# Nanobody swaps against an HD domain-containing protein

The target is an HD domain-containing protein from Actinomycetaceae.

Target sequence: MMVSAHEAFEPALEFVRRHLLSDERVVDGKTVSASSRRYRFEHSLRVARIGRLVAQGEGLDEHLLALGCLLHDVGKFDAQRPVDHGRAGALSANDFLQELGLADSQRLEIVQGIAMHTDDLWNPRPDDEGTCCDSTGRPYLVFDHEPSVLAQSIGDCDNIDRFGAYRVADTLKYVKFLELSTDQQRSWLSSYQTKLDRLWEQECSTATATRLWREAVDVQRAFFGRLATEVTA

Starting nanobody, numbered sequentially along the chain: EVQLLESGGGLVQPGGSLRLSCAASGRTDDIDSMAWFRQAPGKERELVSEINSDGRRLYADSVKGRFTISRDNSKNTLYLQMNSLKPEDTAVYYCNAEVMRRPGLREYWGQGTLVTVSS

The two are predicted to dock like this:
């Protein structure tokens, strides 16, 4: 019994909801907070929407890319090392999609993209800084081919979401901006604007993703540029 | 791909000094910035000090004037000189590196080194 990528989206949404929101998770002996789980679920929805935009702009399979994007972080709380959560998620997504009846070629294409989205390695190796197995002892997937453009786009879509407007709030909290002296605020803003310029120069796997990436970074550049003019020494 | 190993933590009396080290290894040529964070029991992890790719340094208000961050590029090592230590400086100190990766940034964390300031 075969399902299309379009038909798979709603079952995948419920699968992701269960894994990120409903199931209690413990990492390093601590329960993962409800807010952290909610953020991860909502992030997955936004990345799926970005995936549709990239696919539309590039003539890629919109339903398949959105599906891979939706599933990309399902393993977030299942890995011993943060770098391994894409690899752990690939195992869970692979099982789910195989049982659901997605065509093997489509399943393997997006599962490779999920596995690699956390680092530059297109084929995770057992001797990476992470582990060769998930927390239950299952070996991570290994691939014998280079990732497609669609598979590479999963990571692009993830990064587009991570570097837009949501990141402004995280960044201000991260540096405790309001607790810095005016001189430190000004100095940090100067360095951060330079960092944003360097991020802006980066390219994604596709022209559409590169445009969306630059649009996301431009939101931050506008905000921090304005903030820098408001802060006086 | 980047590994960070902290050292130099320990038990010290108020007013004392410690020097933390963080050795970076692996693909270190892409490191954009490095930082020290700390997490006291029951508190959120907080930024202590950062050194950016342009050499500018940032210090949390609570440590400014007492702590000095520095980086030895020839050894790929980050340092935190901690002087005039206070009991409120007690925490696990973590090394952090941000690596410029296409697209975006990747964060790498050390496992931490414990600093205890008590009489």
């Amino acid at each position: 019994m075969m399902v299309s990528a379009h038909e798979a989206f709603e079952p995948a949404l419920e699968f992701v909801r269960r894994h990120l929101l409903s199931d209690e998770r413990v990492v390093d002996g601590k329960t993962v907070s409800a807010s952290s789980r909610r953020y991860r679920f909502e992030h997955s929805l936004r990345v799926a929407r970005i995936g549709r935009l990239v696919a539309q702009g590039e003539g890629l399979d919109e339903h398949l890319l959105a599906l891979g994007c939706l599933l990309h972080d399902v393993g977030k709380f299942d890995a011993q090392r943060p770098v391994d959560h894409g690899r752990a998620g690939a195992l869970s997504a692979n099982d789910f999609l195989q049982e659901l009846g997605l065509a093997d070629s489509q399943r393997l294409e997006i599962v490779q993209g999920i596995a690699m989205h956390t680092d530059d390695l297109w084929n995770p190796r057992p001797d990476d800084e992470g582990t060769c197995c998930d927390s239950t002892g299952r070996p991570y997937l290994v691939f014998d081919h280079e990732p497609s453009v669609l598979a590479q786009s999963i990571g692009d879509c993830d990064n587009i979401d991570r570097f837009g407007a949501y990141r402004v709030a995280d960044t201000l909290k991260y540096v405790k901006f309001l607790e810095l002296s005016t001189d430190q605020q000004r100095s940090w803003l100067s360095s951060y604007q330079t960092k944003l310029d360097r991020l802006w120069e980066q390219e994604c796997s596709t022209a559409t993703a590169t445009r969306l990436w630059r649009e996301a970074v431009d939101v931050q550049r506008a905000f921090f540029g304005r903030l820098a003019t408001e802060v006086t020494a | 791909e980047v590994q960070l190993l902290e050292s130099g933590g320990g038990l010290v009396q108020p007013g004392g000094s410690l020097r933390l080290s963080c050795a970076a290894s692996g693909r270190t040529d892409d490191i954009d910035s490095m930082a020290w964070f700390r997490q006291a029991p029951g508190k959120e992890r907080e930024l202590v000090s950062e050194i950016n790719s342009d050499g500018r340094r940032l210090y949390a208000d609570s440590v400014k004037g007492r702590f000095t961050i520095s980086r030895d590029n020839s050894k790929n090592t980050l340092y935190l000189q901690m002087n005039s230590l206070k009991p409120e400086d007690t925490a696990v100190y973590y090394c952090n590196a941000e690596v410029m990766r296409r697209p975006g940034l990747r964060e790498y964390w050390g496992q931490g080194t414990l600093v205890t300031v008590s009489s």

All structures and outcomes here are computed predictions, untested by experiment.

## The binding loops and the target's helices

Q: Against the starting parent, is the binder variant Asp32→Glu/Leu58→Thr/Leu105→Tyr a predicted gain, loss or neutral change for binding?

A: A large loss, so the parent stays, as it does unless a variant beats it. The parent's Asp32 forms salt bridges with target Lys195 and Arg198, while Leu58 and Leu105 cover largely hydrophobic patches around target Trp188 and Phe163. The variant cannot be placed reliably, leaving the cause open.

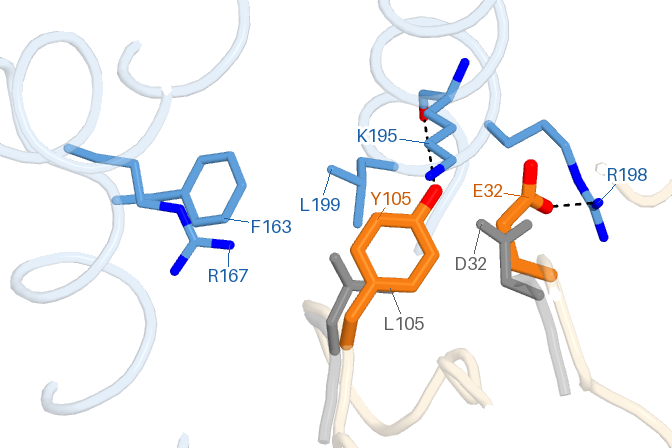
Leu105→Tyr/Asp32→Glu near target Phe163, Lys195 and Arg198, with old side chains gray, new ones orange and target residues blue. Only one of the repeated predictions is pictured each time, with dashes for its possible hydrogen bonds; the text goes by what most predictions agree on, which may be fewer bonds.

Q: Does Arg56→Lys/Tyr59→His/Arg101→Asp give the target a stronger predicted partner than the parent?

A: No, a far weaker one. Arg56 and the Tyr59 backbone originally hydrogen-bond to target Ser190 and Gln184, respectively, and Arg101 only grazes the target. The new binding geometry is too uncertain to interpret.

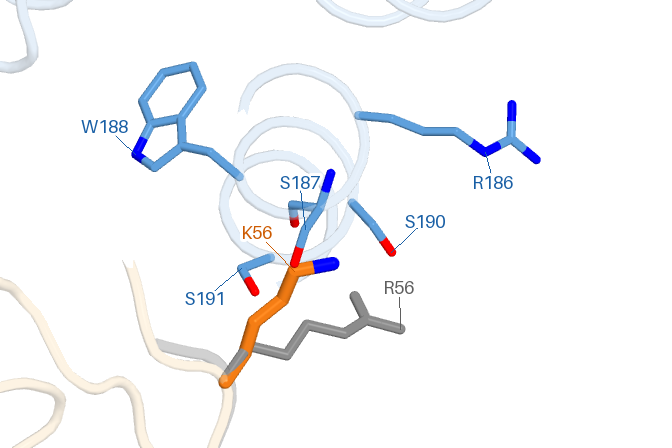
Arg56→Lys, overlaid on the parent's pose, near target Ser190.

Q: Does Met100→Phe/Leu105→Val/Glu107→Asp leave predicted binding unchanged?

A: No, it drops sharply. Phe100 adds contact with target Lys195, but Val105 keeps target Phe163 without reaching Leu199, and Asp107 loses a marginal contact with target Tyr174. The shorter side chains may fit less snugly.

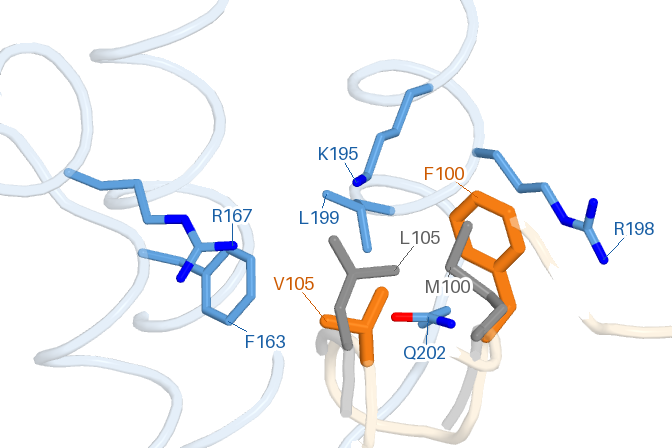
Leu105→Val/Met100→Phe near target Phe163, Lys195 and Leu199.

Q: Is Arg56→Met/Leu58→Phe/Leu105→Ile a gain, a loss or neutral for modelled binding?

A: A loss. Position 56 trades its hydrogen bond to target Ser190 for packing against Ser191. Phe58 keeps target Leu180 and Trp188 but loses Val175 and Gln184, while Ile105 retains leucine's partners. Binder Asp32 also loses its bridge to target Lys195, and no single swap can be blamed.

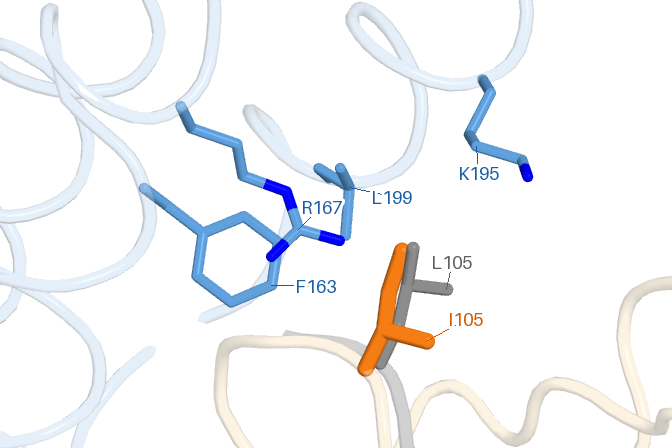
Leu105→Ile near target Phe163 and Leu199.

Q: Is Arg56→Val/Arg101→Gly expected to make a stronger partner?

A: Yes, and it becomes the parent. Val56 rests against target Ser187 and Ser191 instead of bonding to Ser190. Where Arg101 hardly made contact, the Gly101 backbone hydrogen-bonds to target Gln202. Compact packing or a more flexible loop may outweigh the lost contacts with target Gln184.

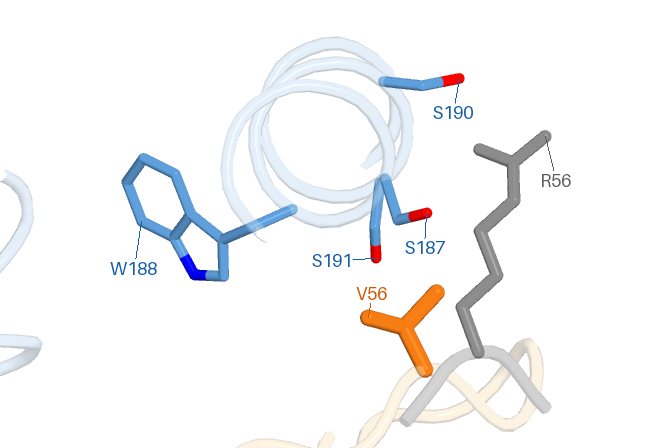
Arg56→Val near target Ser187, Ser190 and Ser191.

Q: Does computed binding stay the same with Ser53→Ile/Gly104→Asn/Leu105→Ile?

A: No, it falls steeply. Position 53 stays marginal. Asn104 bonds to target Asn159, but the backbone bonds from binder positions 103 and 104 to target Asn159 and Gln202 disappear, and Ile105 loses target Lys195. Glycine may permit a turn that asparagine disturbs.

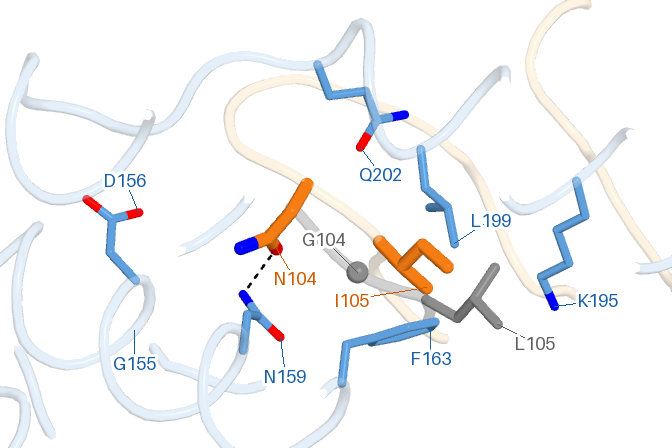
Leu105→Ile/Gly104→Asn near target Asn159, Phe163 and Gln202.

Q: Does Met100→Phe alone count as a predicted gain, loss or neutral swap?

A: A gain, and it is carried forward. Phenylalanine keeps methionine's contacts with target Arg198 and Leu199 and adds Lys195; its ring plausibly suits the hydrocarbon stems of the basic residues. Binder Glu50 also engages target Tyr174. The earlier setback involving Phe100 therefore probably reflects its companion swaps or the different parent.

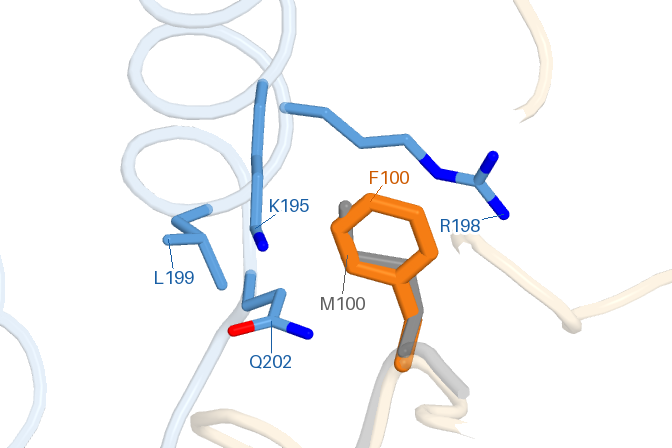
Met100→Phe near target Lys195, Arg198 and Leu199.

## The CDR3 tip and its surroundings

Q: Does Arg27→Ile/Asp30→Asn/Pro103→Asp give the target a stronger modelled partner?

A: No, a much weaker one, with no dependable placement. The swaps remove charges paired with target Asp120 and Arg198. They also put an acid where Pro103 lies against target Asp156 and Trp213, which could be both repulsive and costly to bury.

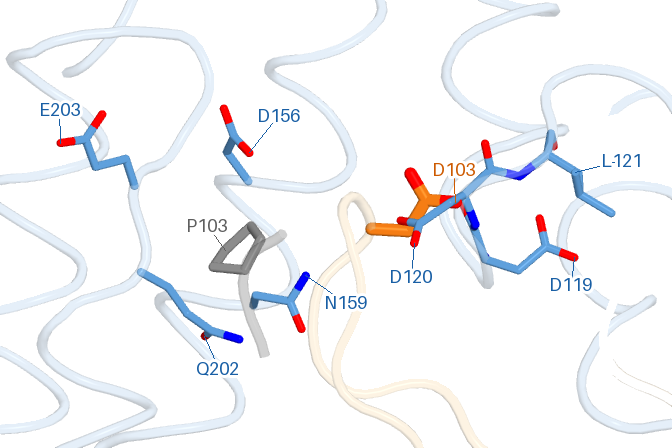
Pro103→Asp, overlaid on the parent's pose, near target Asp156 and Asn159.

Q: Does Asp54→His/Arg102→Tyr/Arg106→Lys leave expected binding unchanged?

A: No, it goes far down. His54 still touches target Ser191 but lacks aspartate's hydrogen bond, and position 102 remains peripheral. Lys106 keeps the salt bridge to target Asp120 without arginine's packing against Asp119, so preserving charge may not be enough.

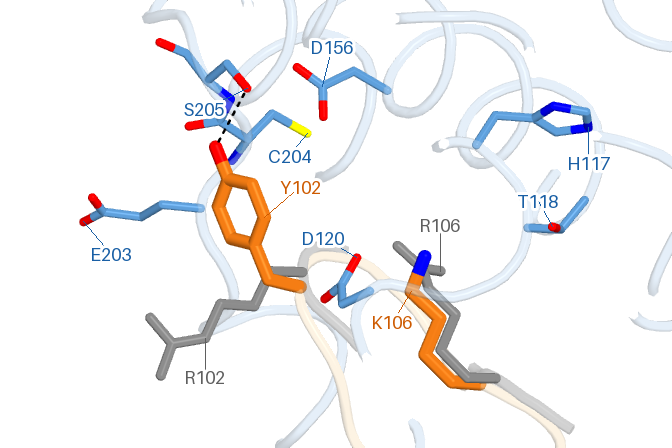
Arg102→Tyr/Arg106→Lys near target Asp120 and Asp156.

Q: Is Arg102→Ala/Pro103→Gln/Gly104→Lys a gain, a loss or neutral for predicted binding?

A: A large loss. In the parent, Arg102 makes little contact, while Pro103 and Gly104 form backbone bonds to target Asn159 and Gln202. Long polar side chains may disrupt this turn, though the variant offers no trustworthy structure to check.

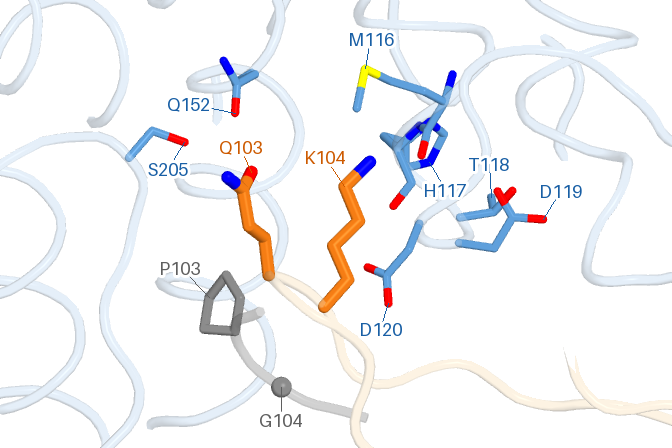
Pro103→Gln/Gly104→Lys, overlaid on the parent's pose, near target Asp119 and Asp120.

Q: Is Phe100→Tyr/Gly101→Arg/Pro103→Val predicted to be a stronger partner?

A: No, a roughly equivalent one, so the parent stays. Tyr100 holds target Arg198 and Leu199 but loses Lys195. Arg101 keeps the backbone bond to target Gln202, so that bond does not require glycine. Val103 preserves proline's contacts with target Asn159, Cys204 and Trp213.

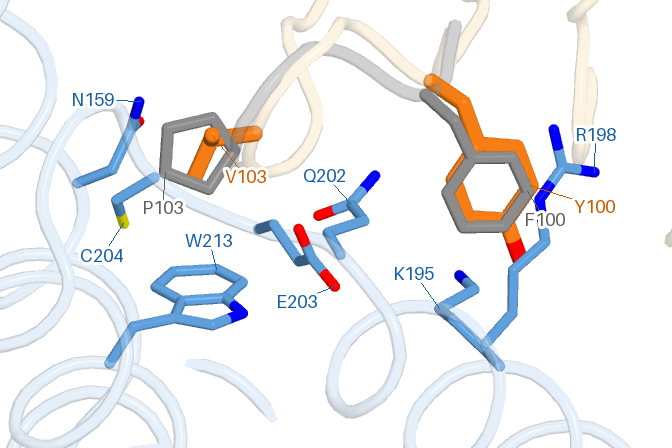
Pro103→Val/Phe100→Tyr near target Asn159, Arg198 and Trp213.

Q: Does Leu105→Thr leave modelled binding unchanged?

A: Yes, about unchanged, and it is not kept. Threonine stays against target Phe163 and gives up Lys195 and Leu199. A new backbone hydrogen bond to target Arg162, and a salt bridge from binder Glu98 to target Arg167, may compensate.

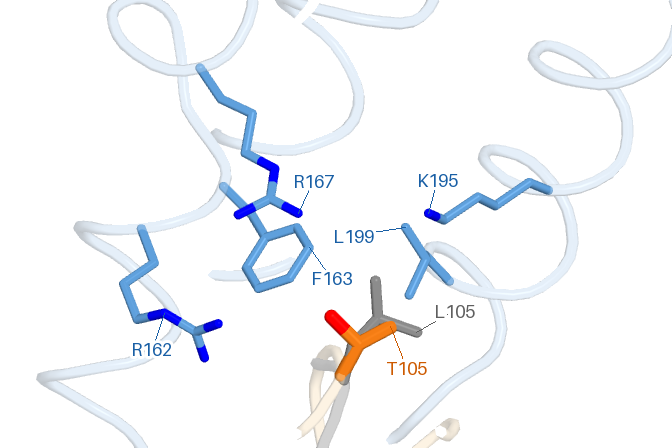
Leu105→Thr near target Arg162 and Phe163.

## Around target Ser191, Lys195 and Tyr174

Q: Is Asn52→Asp/Pro103→Val a computed gain, loss or neutral change?

A: A loss. Asp52 keeps the hydrogen bond to target Ser191. Val103 retains most of proline's partners but misses target Asp156 and Gln202. With new salt bridges appearing elsewhere, the contacts do not clearly explain the decline.

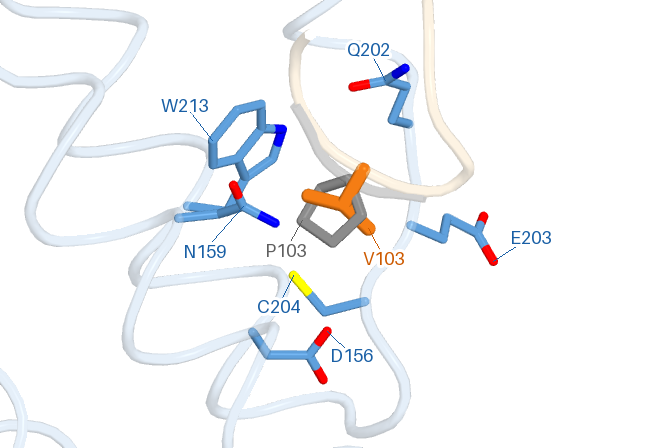
Pro103→Val near target Asp156, Gln202 and Trp213.

Q: Does Asn52→Leu/Asp54→Thr give the target a stronger predicted partner?

A: No, a far weaker one. Both original residues hydrogen-bond to target Ser191. Leu52 instead leans on target Trp188, and Thr54 touches the serine without bonding. Packing seems a poor substitute for satisfying that hydroxyl.

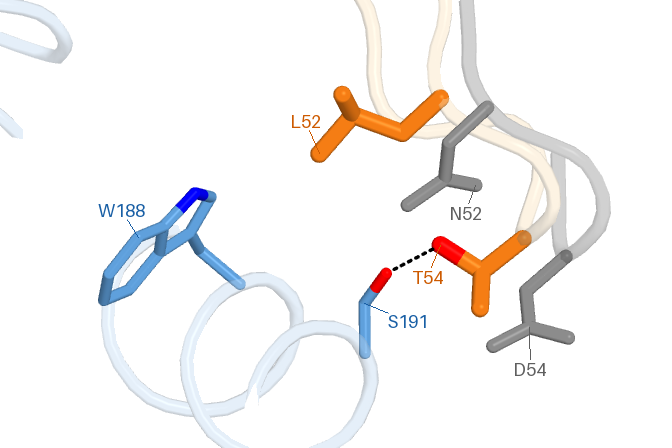
Asp54→Thr/Asn52→Leu near target Trp188 and Ser191.

Q: Is expected binding unchanged by Glu98→Asp?

A: No, it goes down. Glu98 forms a salt bridge with target Lys195, whereas Asp98 makes no lasting contact. The charge is the same, so a side chain one carbon shorter probably lacks the reach.

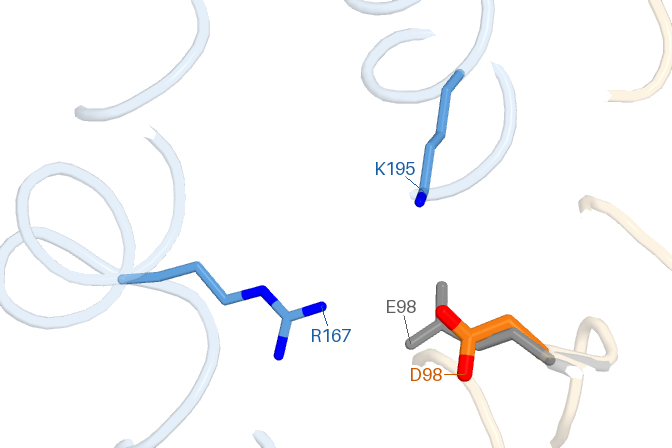
Glu98→Asp near target Arg167 and Lys195.

Q: Is Arg27→Ile/Glu50→Thr a gain, a loss or neutral for modelled binding?

A: A loss. Ile27 cannot form arginine's salt bridge to target Asp120, and Thr50 only brushes target Tyr174, which glutamate both contacts and hydrogen-bonds. Either missing interaction could matter.

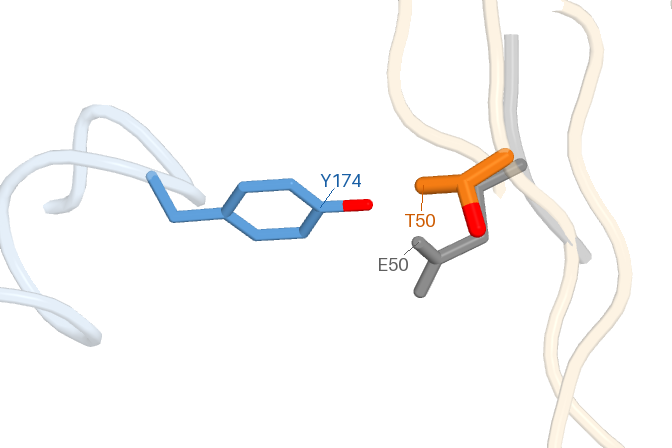
Glu50→Thr near target Tyr174.

Q: Is Asp32→Trp/Asn52→Asp/Pro103→Val expected to make a stronger partner?

A: Yes, and all three swaps are kept. Trp32 replaces a salt bridge to target Lys195 with packing across Ser191, Thr194 and Lys195. Asp52 and Val103 make the same contacts as when the pair alone lost to this parent, so tryptophan makes the difference, probably by covering more of the helix.

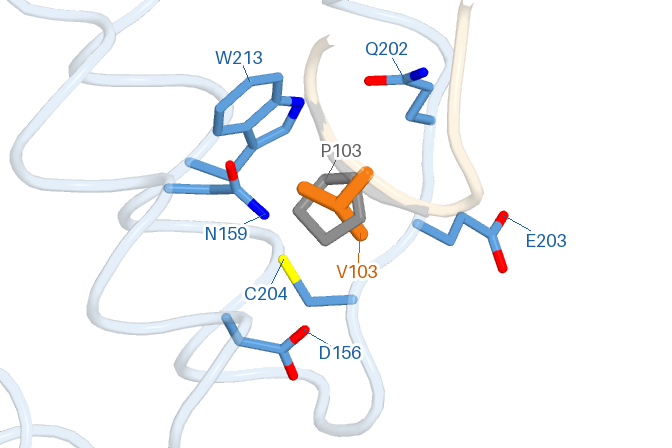
Pro103→Val near target Asn159, Cys204 and Trp213.

## The whole interface

The best design carries Asp32→Trp/Asn52→Asp/Arg56→Val/Met100→Phe/Arg101→Gly/Pro103→Val. It is predicted to bind far better than the start, with a confidently modelled interface.

Final sequence: EVQLLESGGGLVQPGGSLRLSCAASGRTDDIWSMAWFRQAPGKERELVSEIDSDGVRLYADSVKGRFTISRDNSKNTLYLQMNSLKPEDTAVYYCNAEVFGRVGLREYWGQGTLVTVSS

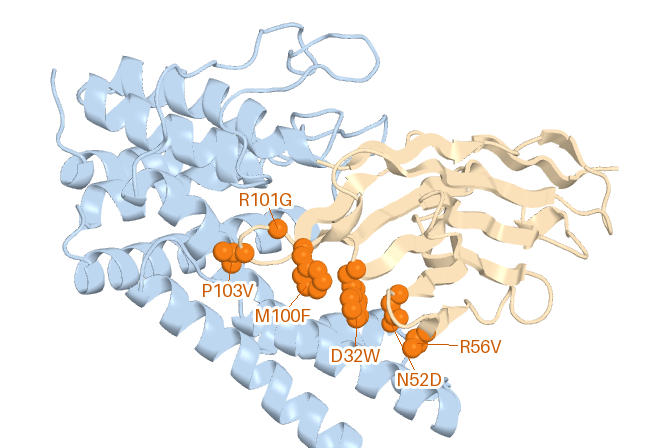
The final complex, with the target pale blue, the binder pale orange and changed side chains as orange spheres.

The predictions favor aromatic side chains at binder positions 32 and 100, against the target helix from Ser191 to Leu199. They also favor hydrogen-bonding residues at 52 and 54 for target Ser191, and glutamate's reach at 98 for target Lys195. Compact Val56, and Glu50 against target Tyr174, look useful, though neither is tested alone.

At the binder's CDR3 tip, the favored pattern is proline or valine at 103, glycine at 104, leucine or threonine at 105 against target Phe163, and arginine at 106 beside target Asp120. Drawing mostly on combined swaps, the predictions argue against charged or long polar residues at 103 and 104, shortening Glu98, and giving up the hydrogen bonds to target Ser191.